# Substitutions in a minibinder against an Asgard adenylyltransferase/cytidyltransferase family protein

The target is an adenylyltransferase/cytidyltransferase family protein from the Asgard group.

Target sequence: MEDLTTRNKEPTHSKKKTFFVSTPPPKKTTKKRILVFGTFDIIHPAHLRFLYEAHKSIEKTPHELVVVLSRDSSIQRIKGHSPVFNEEQRLKVMSCLRLVDYARLGNEGKDYFQVILEVKPDVIVLGYDQLAEPQPLLDFINKHNLSIRLLRLPKYESGDLTSSSEVREKVLEIINNSSKRGHTLPKQEK

Starting binder sequence: SEFSDILTPEGKEVFMEYYIKALEYLKKNGGSESDFEELLRIARFFLNDEEVFQEFLKRVKERLSQ

Modelled complex:
Amino acid sequence: MEDLTTRNKEPTHSKKKTFFVSTPPPKKTTKKRILVFGTFDIIHPAHLRFLYEAHKSIEKTPHELVVVLSRDSSIQRIKGHSPVFNEEQRLKVMSCLRLVDYARLGNEGKDYFQVILEVKPDVIVLGYDQLAEPQPLLDFINKHNLSIRLLRLPKYESGDLTSSSEVREKVLEIINNSSKRGHTLPKQEK
Amino acid sequence: SEFSDILTPEGKEVFMEYYIKALEYLKKNGGSESDFEELLRIARFFLNDEEVFQEFLKRVKERLSQ
């Protein structure tokens, strides 16, 4: 178990265990807590639908939704490239959604489940493509004698992103202005 | 739609700045017309107030015209 004292250490790309003191969400109250994981790099309507449906998993009970964001180092290791937004930016954007009661970064390193002990959720909600083999998480829950319900939601489409002539026109303006400045046309590369 | 109150007021500013950065990223990395259209449609969805969306577009044009 990690030392619970904090020394104002800032998370870095180095592997460190996160203490339960300064990075966890507020103390758990009588509310039920839903935990979701994700990268949430460029947020789109399917992410919003997912968060909405996670709320509905225990809608009749007072609850809060906590998002745990993938670390940049984990994304780099798994995908071989950086996200468009770094972890602090992704955290800030997720904290701005009305559907998100609290957002935090995951722990450094490969101990992806240890954050569950810090968040203390009543329900973990997985996306359709998250954790294809859930048994390691179920084993973690059992090993630690946790009372957690594990749910998987279906794939959601991006919602109704109807095209707009206004949007299409603005795209063309942006691309044409880029040509003037970068000597690049939309269909040509210099 | 049922997602009429997506962002906090402070969140609208954060969203605009970060999605402008995403559009800059696409420009730097040779993004296609359809990539730009997709990001702008997403921004239209999240910035569903007309005045806010027009301010976003103004900032996009200013930032990307260099």

All structures and binding outcomes here are computed predictions, with no measurements behind them.

## Step 1: Y25L

Y25L replaces Tyr25, which lies in the binder's first helix and rests against target Val84. The substitution improves predicted affinity. The binder shifts, Leu25 meets target Ile175, and binder Tyr18 and Lys21 gain contacts with target Ile43 and Phe85, respectively. The smaller aliphatic side chain probably lets the helix settle more favorably. This variant becomes the parent sequence, the best design so far, on which further substitutions are made.

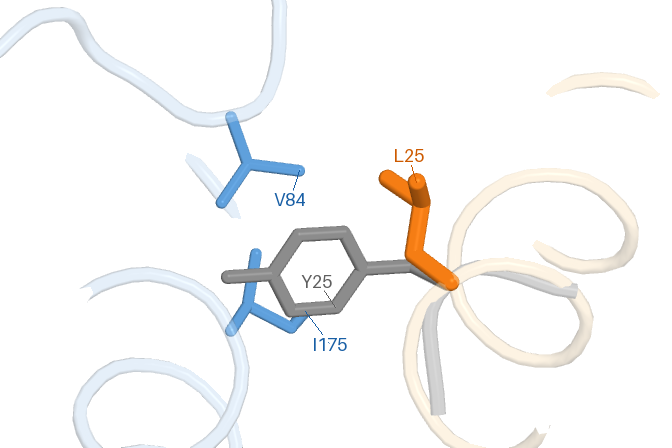
Y25L near target Val84 and Ile175, with the old binder overlaid on the new pose, the old side chain gray, the new one orange and target residues blue. In every panel, a dashed line is a polar contact in that particular model; only those that persist from model to model count as bonds in the text.

## Step 2: L25F

L25F puts an aromatic ring in place of the leucine touching target Ile175. It is expected to weaken binding, and Leu25 is kept. Phe25 finds no stable partner, the pose moves, and binder Tyr18 loses its hydrogen bonds to the target backbone. Since both tyrosine and phenylalanine trail leucine, a rigid ring seems to fit poorly here.

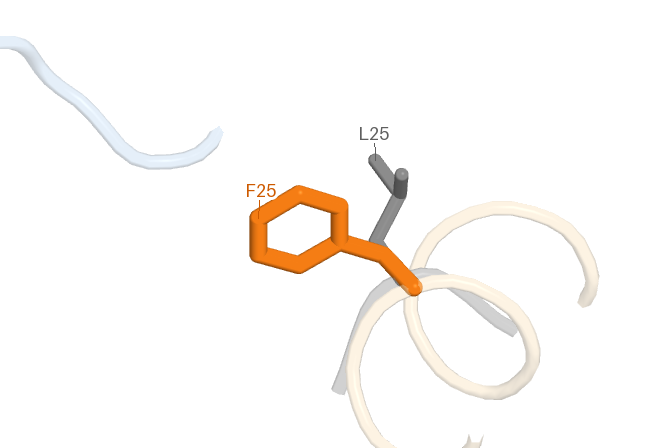
L25F, with the old binder overlaid on the new pose and no target residue near enough to draw.

## Step 3: Y19V

Y19V changes a first-helix tyrosine that contacts target Ile42 and hydrogen-bonds to the backbone of target Ile43. The prediction places this variant below the parent sequence. Val19 has no lasting contact with the target, and the binder shifts, separating its Leu25 from target Ile175. Valine presumably lacks the necessary reach, and its side chain cannot form a hydrogen bond.

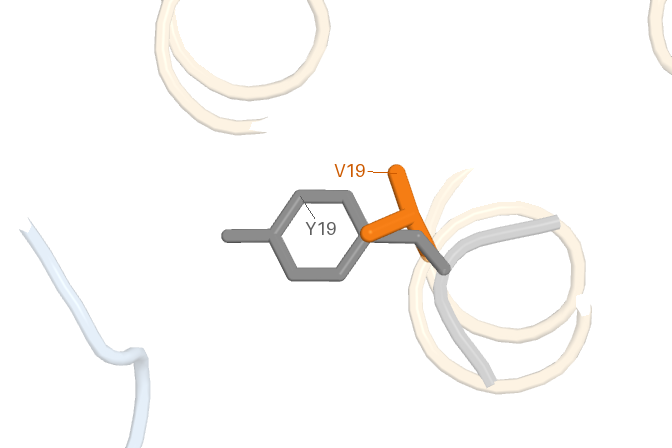
Y19V, with the old binder superposed on the new pose and no target residue within drawing range.

## Step 4: Y18G and L26F

Both substitutions fall in the first helix. Binder Tyr18 hydrogen-bonds to the backbone of target Asp41 and Ile43 and lies against Ile43, Phe85 and Val93, while binder Leu26 touches target Val171 and Ile174. The pair may render the binder less potent than the parent sequence, according to the prediction. Phe26 keeps the same partners, but Gly18 only grazes target Phe85. Lost packing and glycine's low helix propensity are plausible causes, although neither substitution is tested alone.

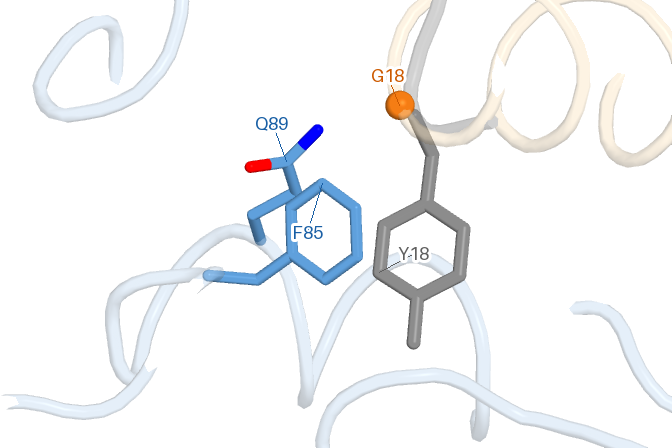
Y18G near target Phe85 and Gln89, with the old binder overlaid on the new pose.

## Step 5: V14K and N29G

In the first helix, V14K replaces a valine lying against target Lys92, Val93 and Cys96, and N29G removes a side chain touching target Ile175 and Ser178. Together they weaken predicted affinity, and neither is kept. Lys14 retains only target Cys96, and Gly29 just brushes target Ile174. A long, charged lysine may be ill suited to a largely nonpolar patch beside another lysine, but this step cannot separate the two effects.

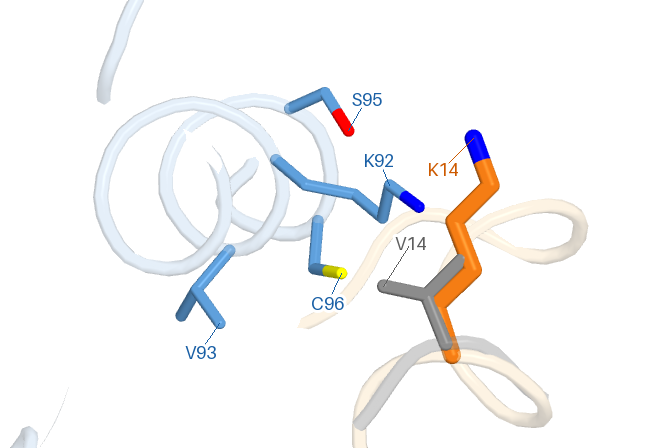
V14K beside target Lys92, Val93, Ser95 and Cys96.

## Step 6: F3E

F3E introduces a charge into the binder's N-terminal loop, where Phe3 covers target Leu48, Arg49 and Tyr52. It is expected to leave binding about as it is, and is not adopted. Glu3 gives up that packing and makes a backbone hydrogen bond with target Arg98, which loses its salt bridge to binder Asp5. The loop appears able to trade one set of contacts for another.

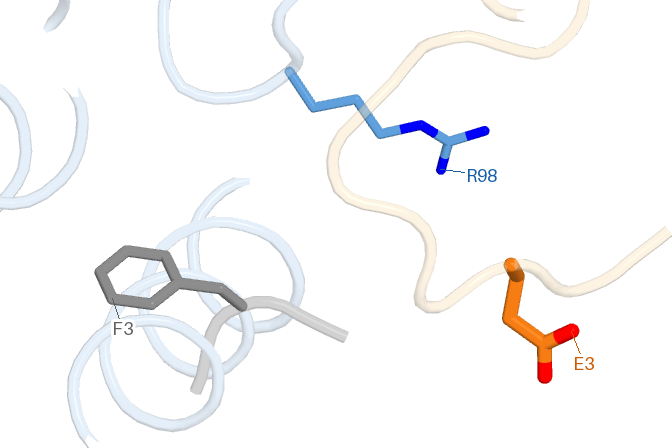
F3E and target Arg98, with the old binder superposed on the new pose.

## Step 7: N29G

N29G alone removes the asparagine side chain that meets target Ile175 and Ser178. The computed result is roughly level with the parent sequence, which stays unchanged. Gly29 keeps only a marginal contact with target Ser178, so the asparagine seems to contribute little. By inference, V14K accounts for the loss in step 5.

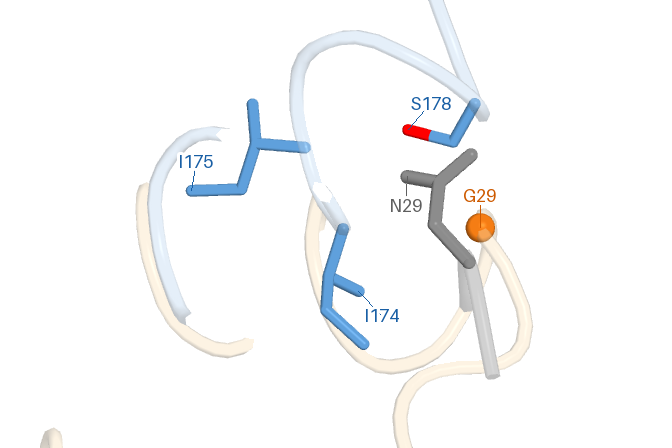
N29G beside target Ile174, Ile175 and Ser178.

## Step 8: E2I and I6A

These substitutions alter the N-terminal loop. Binder Glu2 forms a salt bridge with target Arg49, and binder Ile6 touches target Leu48 while pairing its backbone with that of target Arg98. The variant is predicted to be about as potent as the parent sequence and is set aside. Ile2 now leans on target Tyr52, and Ala6 preserves both interactions of the isoleucine. Position 6 probably tolerates shortening because its hydrogen bond uses only main-chain atoms.

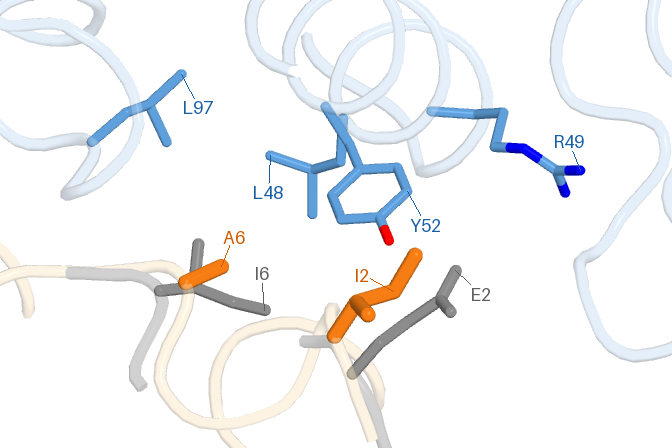
I6A and E2I with target Leu48, Arg49, Tyr52 and Leu97.

## Step 9: G11L

G11L adds a side chain in the first helix, where Gly11 makes only glancing contact with target Cys96. Predicted affinity falls sharply. The variant cannot be placed on the target with confidence, so no new contacts can be assigned. A likely explanation is that glycine permits a close approach that leucine obstructs: a residue can matter for the space it leaves.

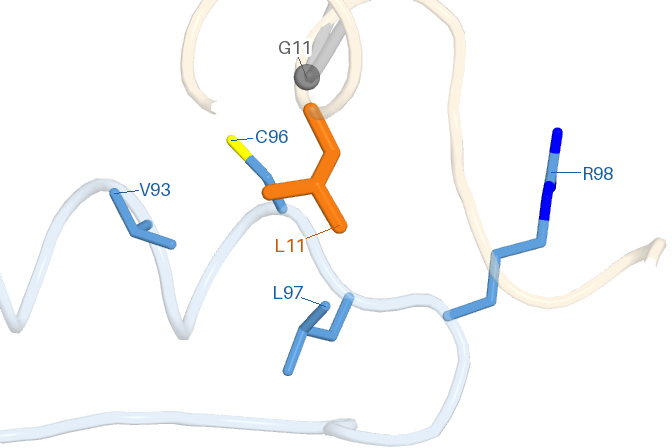
G11L, with the variant overlaid on the earlier pose, beside target Val93, Cys96, Leu97 and Arg98.

## Step 10: F46Y

F46Y adds a hydroxyl to a second-helix ring nestled among target Ile43, His44, Pro45 and Leu48. It is expected to weaken binding. Tyr46 hydrogen-bonds to the backbone of target His44 and reaches Leu97, but leaves Pro45 and Leu48. The pose shifts, and binder Tyr18 loses its hydrogen bonds to the target backbone. Accommodating a polar group in this mostly nonpolar site may cost more than the new bond returns.

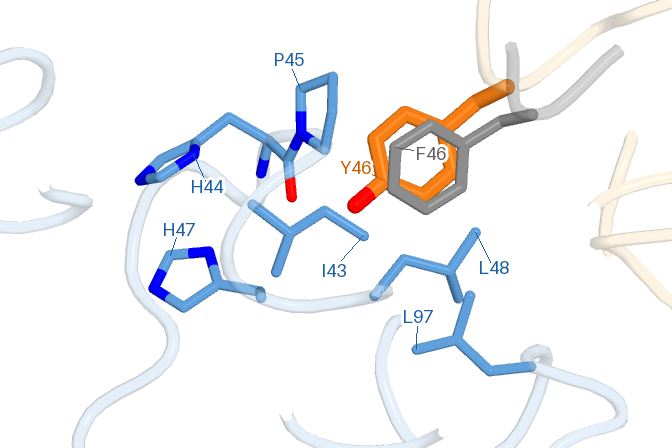
F46Y among target Ile43, His44, Pro45, His47, Leu48 and Leu97.

## Step 11: D5N and E38P

D5N neutralizes a loop aspartate that forms a salt bridge with target Arg98, and E38P replaces a second-helix glutamate touching target Val167. The prediction puts the pair about level with the parent sequence, which is retained. Both new residues keep their partners, although the salt bridge disappears. Neither charge seems essential. The contacts do not explain why proline, usually disruptive in a helix, is tolerated.

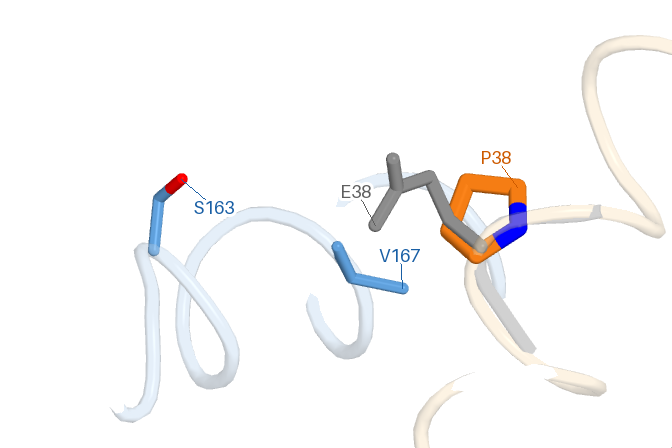
E38P beside target Ser163 and Val167.

## Step 12: Y18H and A22V

Y18H replaces the tyrosine that bonds to the backbone of target Asp41 and Ile43 and touches Ile43, Phe85 and Val93. One helical turn away, A22V enlarges an alanine that also meets target Phe85. As modelled, the pair may render the binder more potent, and it enters the parent sequence. His18 keeps target Phe85 and Val93 without the tyrosine's hydrogen bonds, while Val22 spans target Ile42 and Phe85. A smaller ring and a larger neighbor may fill this surface better, though neither can be credited alone.

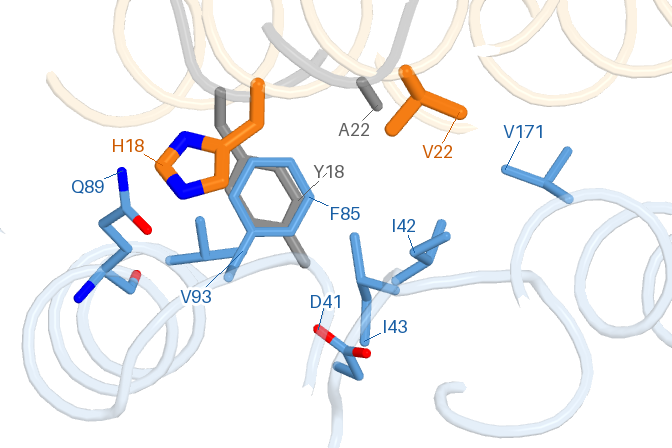
Y18H and A22V with target Asp41, Ile42, Ile43, Phe85, Gln89, Val93 and Val171.

## Step 13: T8F

T8F changes a loop threonine that touches target Cys96 and shares a main-chain hydrogen bond with it. The substitution improves predicted affinity and is carried forward. Phe8 preserves the bond and spreads across target Lys17, Cys96, Leu97 and Arg98, while binder Phe15 gains contacts with target Val93, Cys96 and Leu97. The ring probably helps by burying more nonpolar surface, which the long stems of lysine and arginine can also supply.

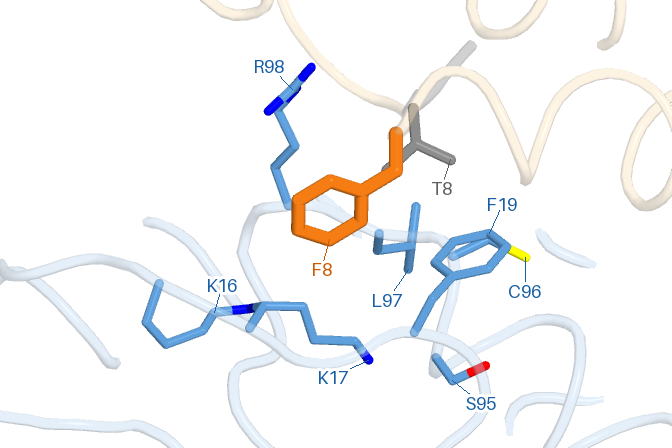
T8F among target Lys16, Lys17, Phe19, Ser95, Cys96, Leu97 and Arg98.

## Step 14: G11W and F46M

G11W enlarges the glycine that skims target Phe19 and Cys96, and F46M replaces the ring contacting target Ile43, His44, Pro45, Leu48 and Leu97. The combination is expected to weaken binding greatly. Trp11 presses against target Val93, Cys96 and Leu97, and Met46 loses only Leu97. In the loop, binder Asp5 loses its salt bridge and Phe8 leaves target Lys17. Crowding at position 11 would agree with step 9, but methionine may share the responsibility.

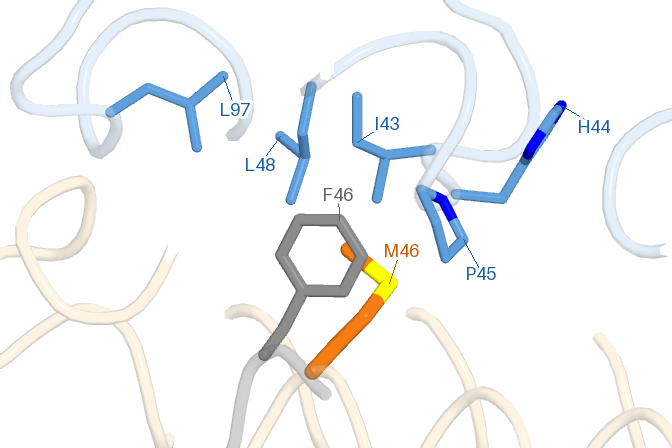
F46M among target Ile43, His44, Pro45, Leu48 and Leu97.

## Step 15: E38R

E38R reverses the charge of the second-helix glutamate resting on target Val167. The computed outcome is about level with the parent sequence, so Glu38 stays. Arg38 scarcely reaches target Asp160 and forms no salt bridge. Together with step 11, this suggests a peripheral, permissive position.

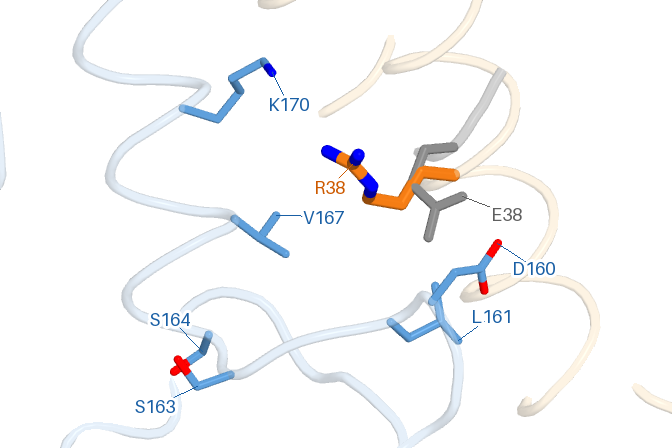
E38R near target Asp160, Leu161, Ser163, Ser164, Val167 and Lys170.

## Step 16: F46W

F46W enlarges the ring lying among target Ile43, His44, Pro45, Leu48 and Leu97. The binder is predicted to remain about equally potent, and Phe46 is retained. Trp46 keeps all these partners except Pro45. The site apparently has room for a larger ring, which suggests that tyrosine's difficulty lies in its hydroxyl more than its size.

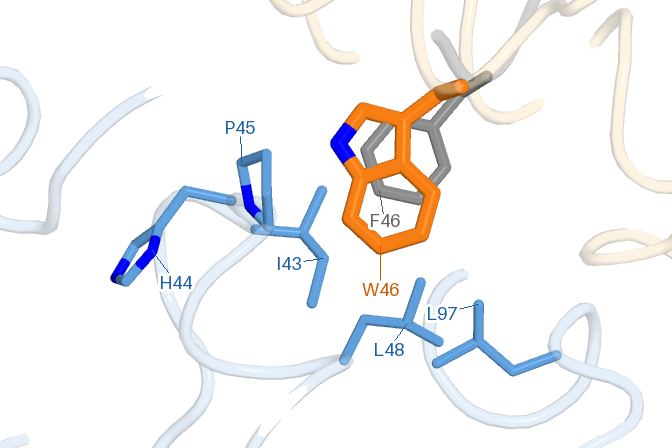
F46W among target Ile43, His44, Pro45, Leu48 and Leu97.

## The resulting design and the target's preferences

The best design carries T8F, Y18H, A22V and Y25L. It is predicted to bind far better than the starting design, with a confidently modelled interface.

Final binder sequence: SEFSDILFPEGKEVFMEHYIKVLELLKKNGGSESDFEELLRIARFFLNDEEVFQEFLKRVKERLSQ

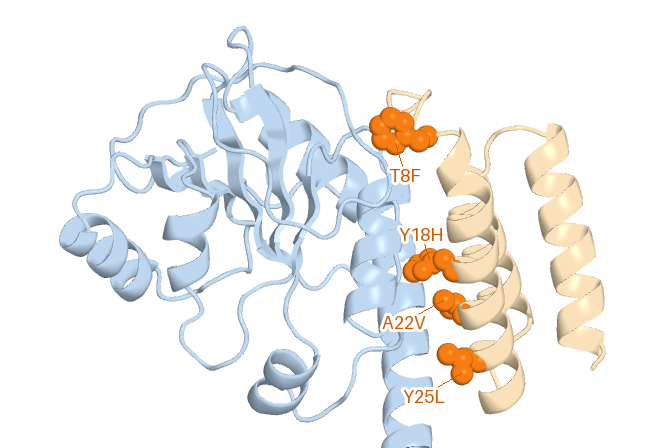
The final complex, with the target pale blue, the binder pale orange and side chains that differ from the start as orange spheres.

The predictions favor a largely hydrophobic binder face, supported by hydrogen bonds to the target backbone. In the N-terminal loop, they favor main-chain pairing with target Cys96 and Arg98 and an aromatic ring at binder position 8.

Along the first helix, the favored arrangement sets nonpolar Val14 and Phe15 against target Val93 and Cys96, the His18 and Val22 pair against target Ile42 and Phe85, and aliphatic Leu25 against target Ile175. Binder Tyr19 supplies reach and a hydrogen bond to the backbone of target Ile43, to which binder His18 also bonds in the final model. On the second helix, position 46 suits phenylalanine or tryptophan.

The predictions disfavor bulk at binder position 11 most strongly, so glycine is the preferred choice there. They also disfavor valine at 19, aromatic rings at 25, tyrosine at 46 and, less directly, lysine at 14 and glycine at 18. Binder positions 2, 3, 5, 6, 29 and 38 accept the substitutions tried with little change in predicted binding.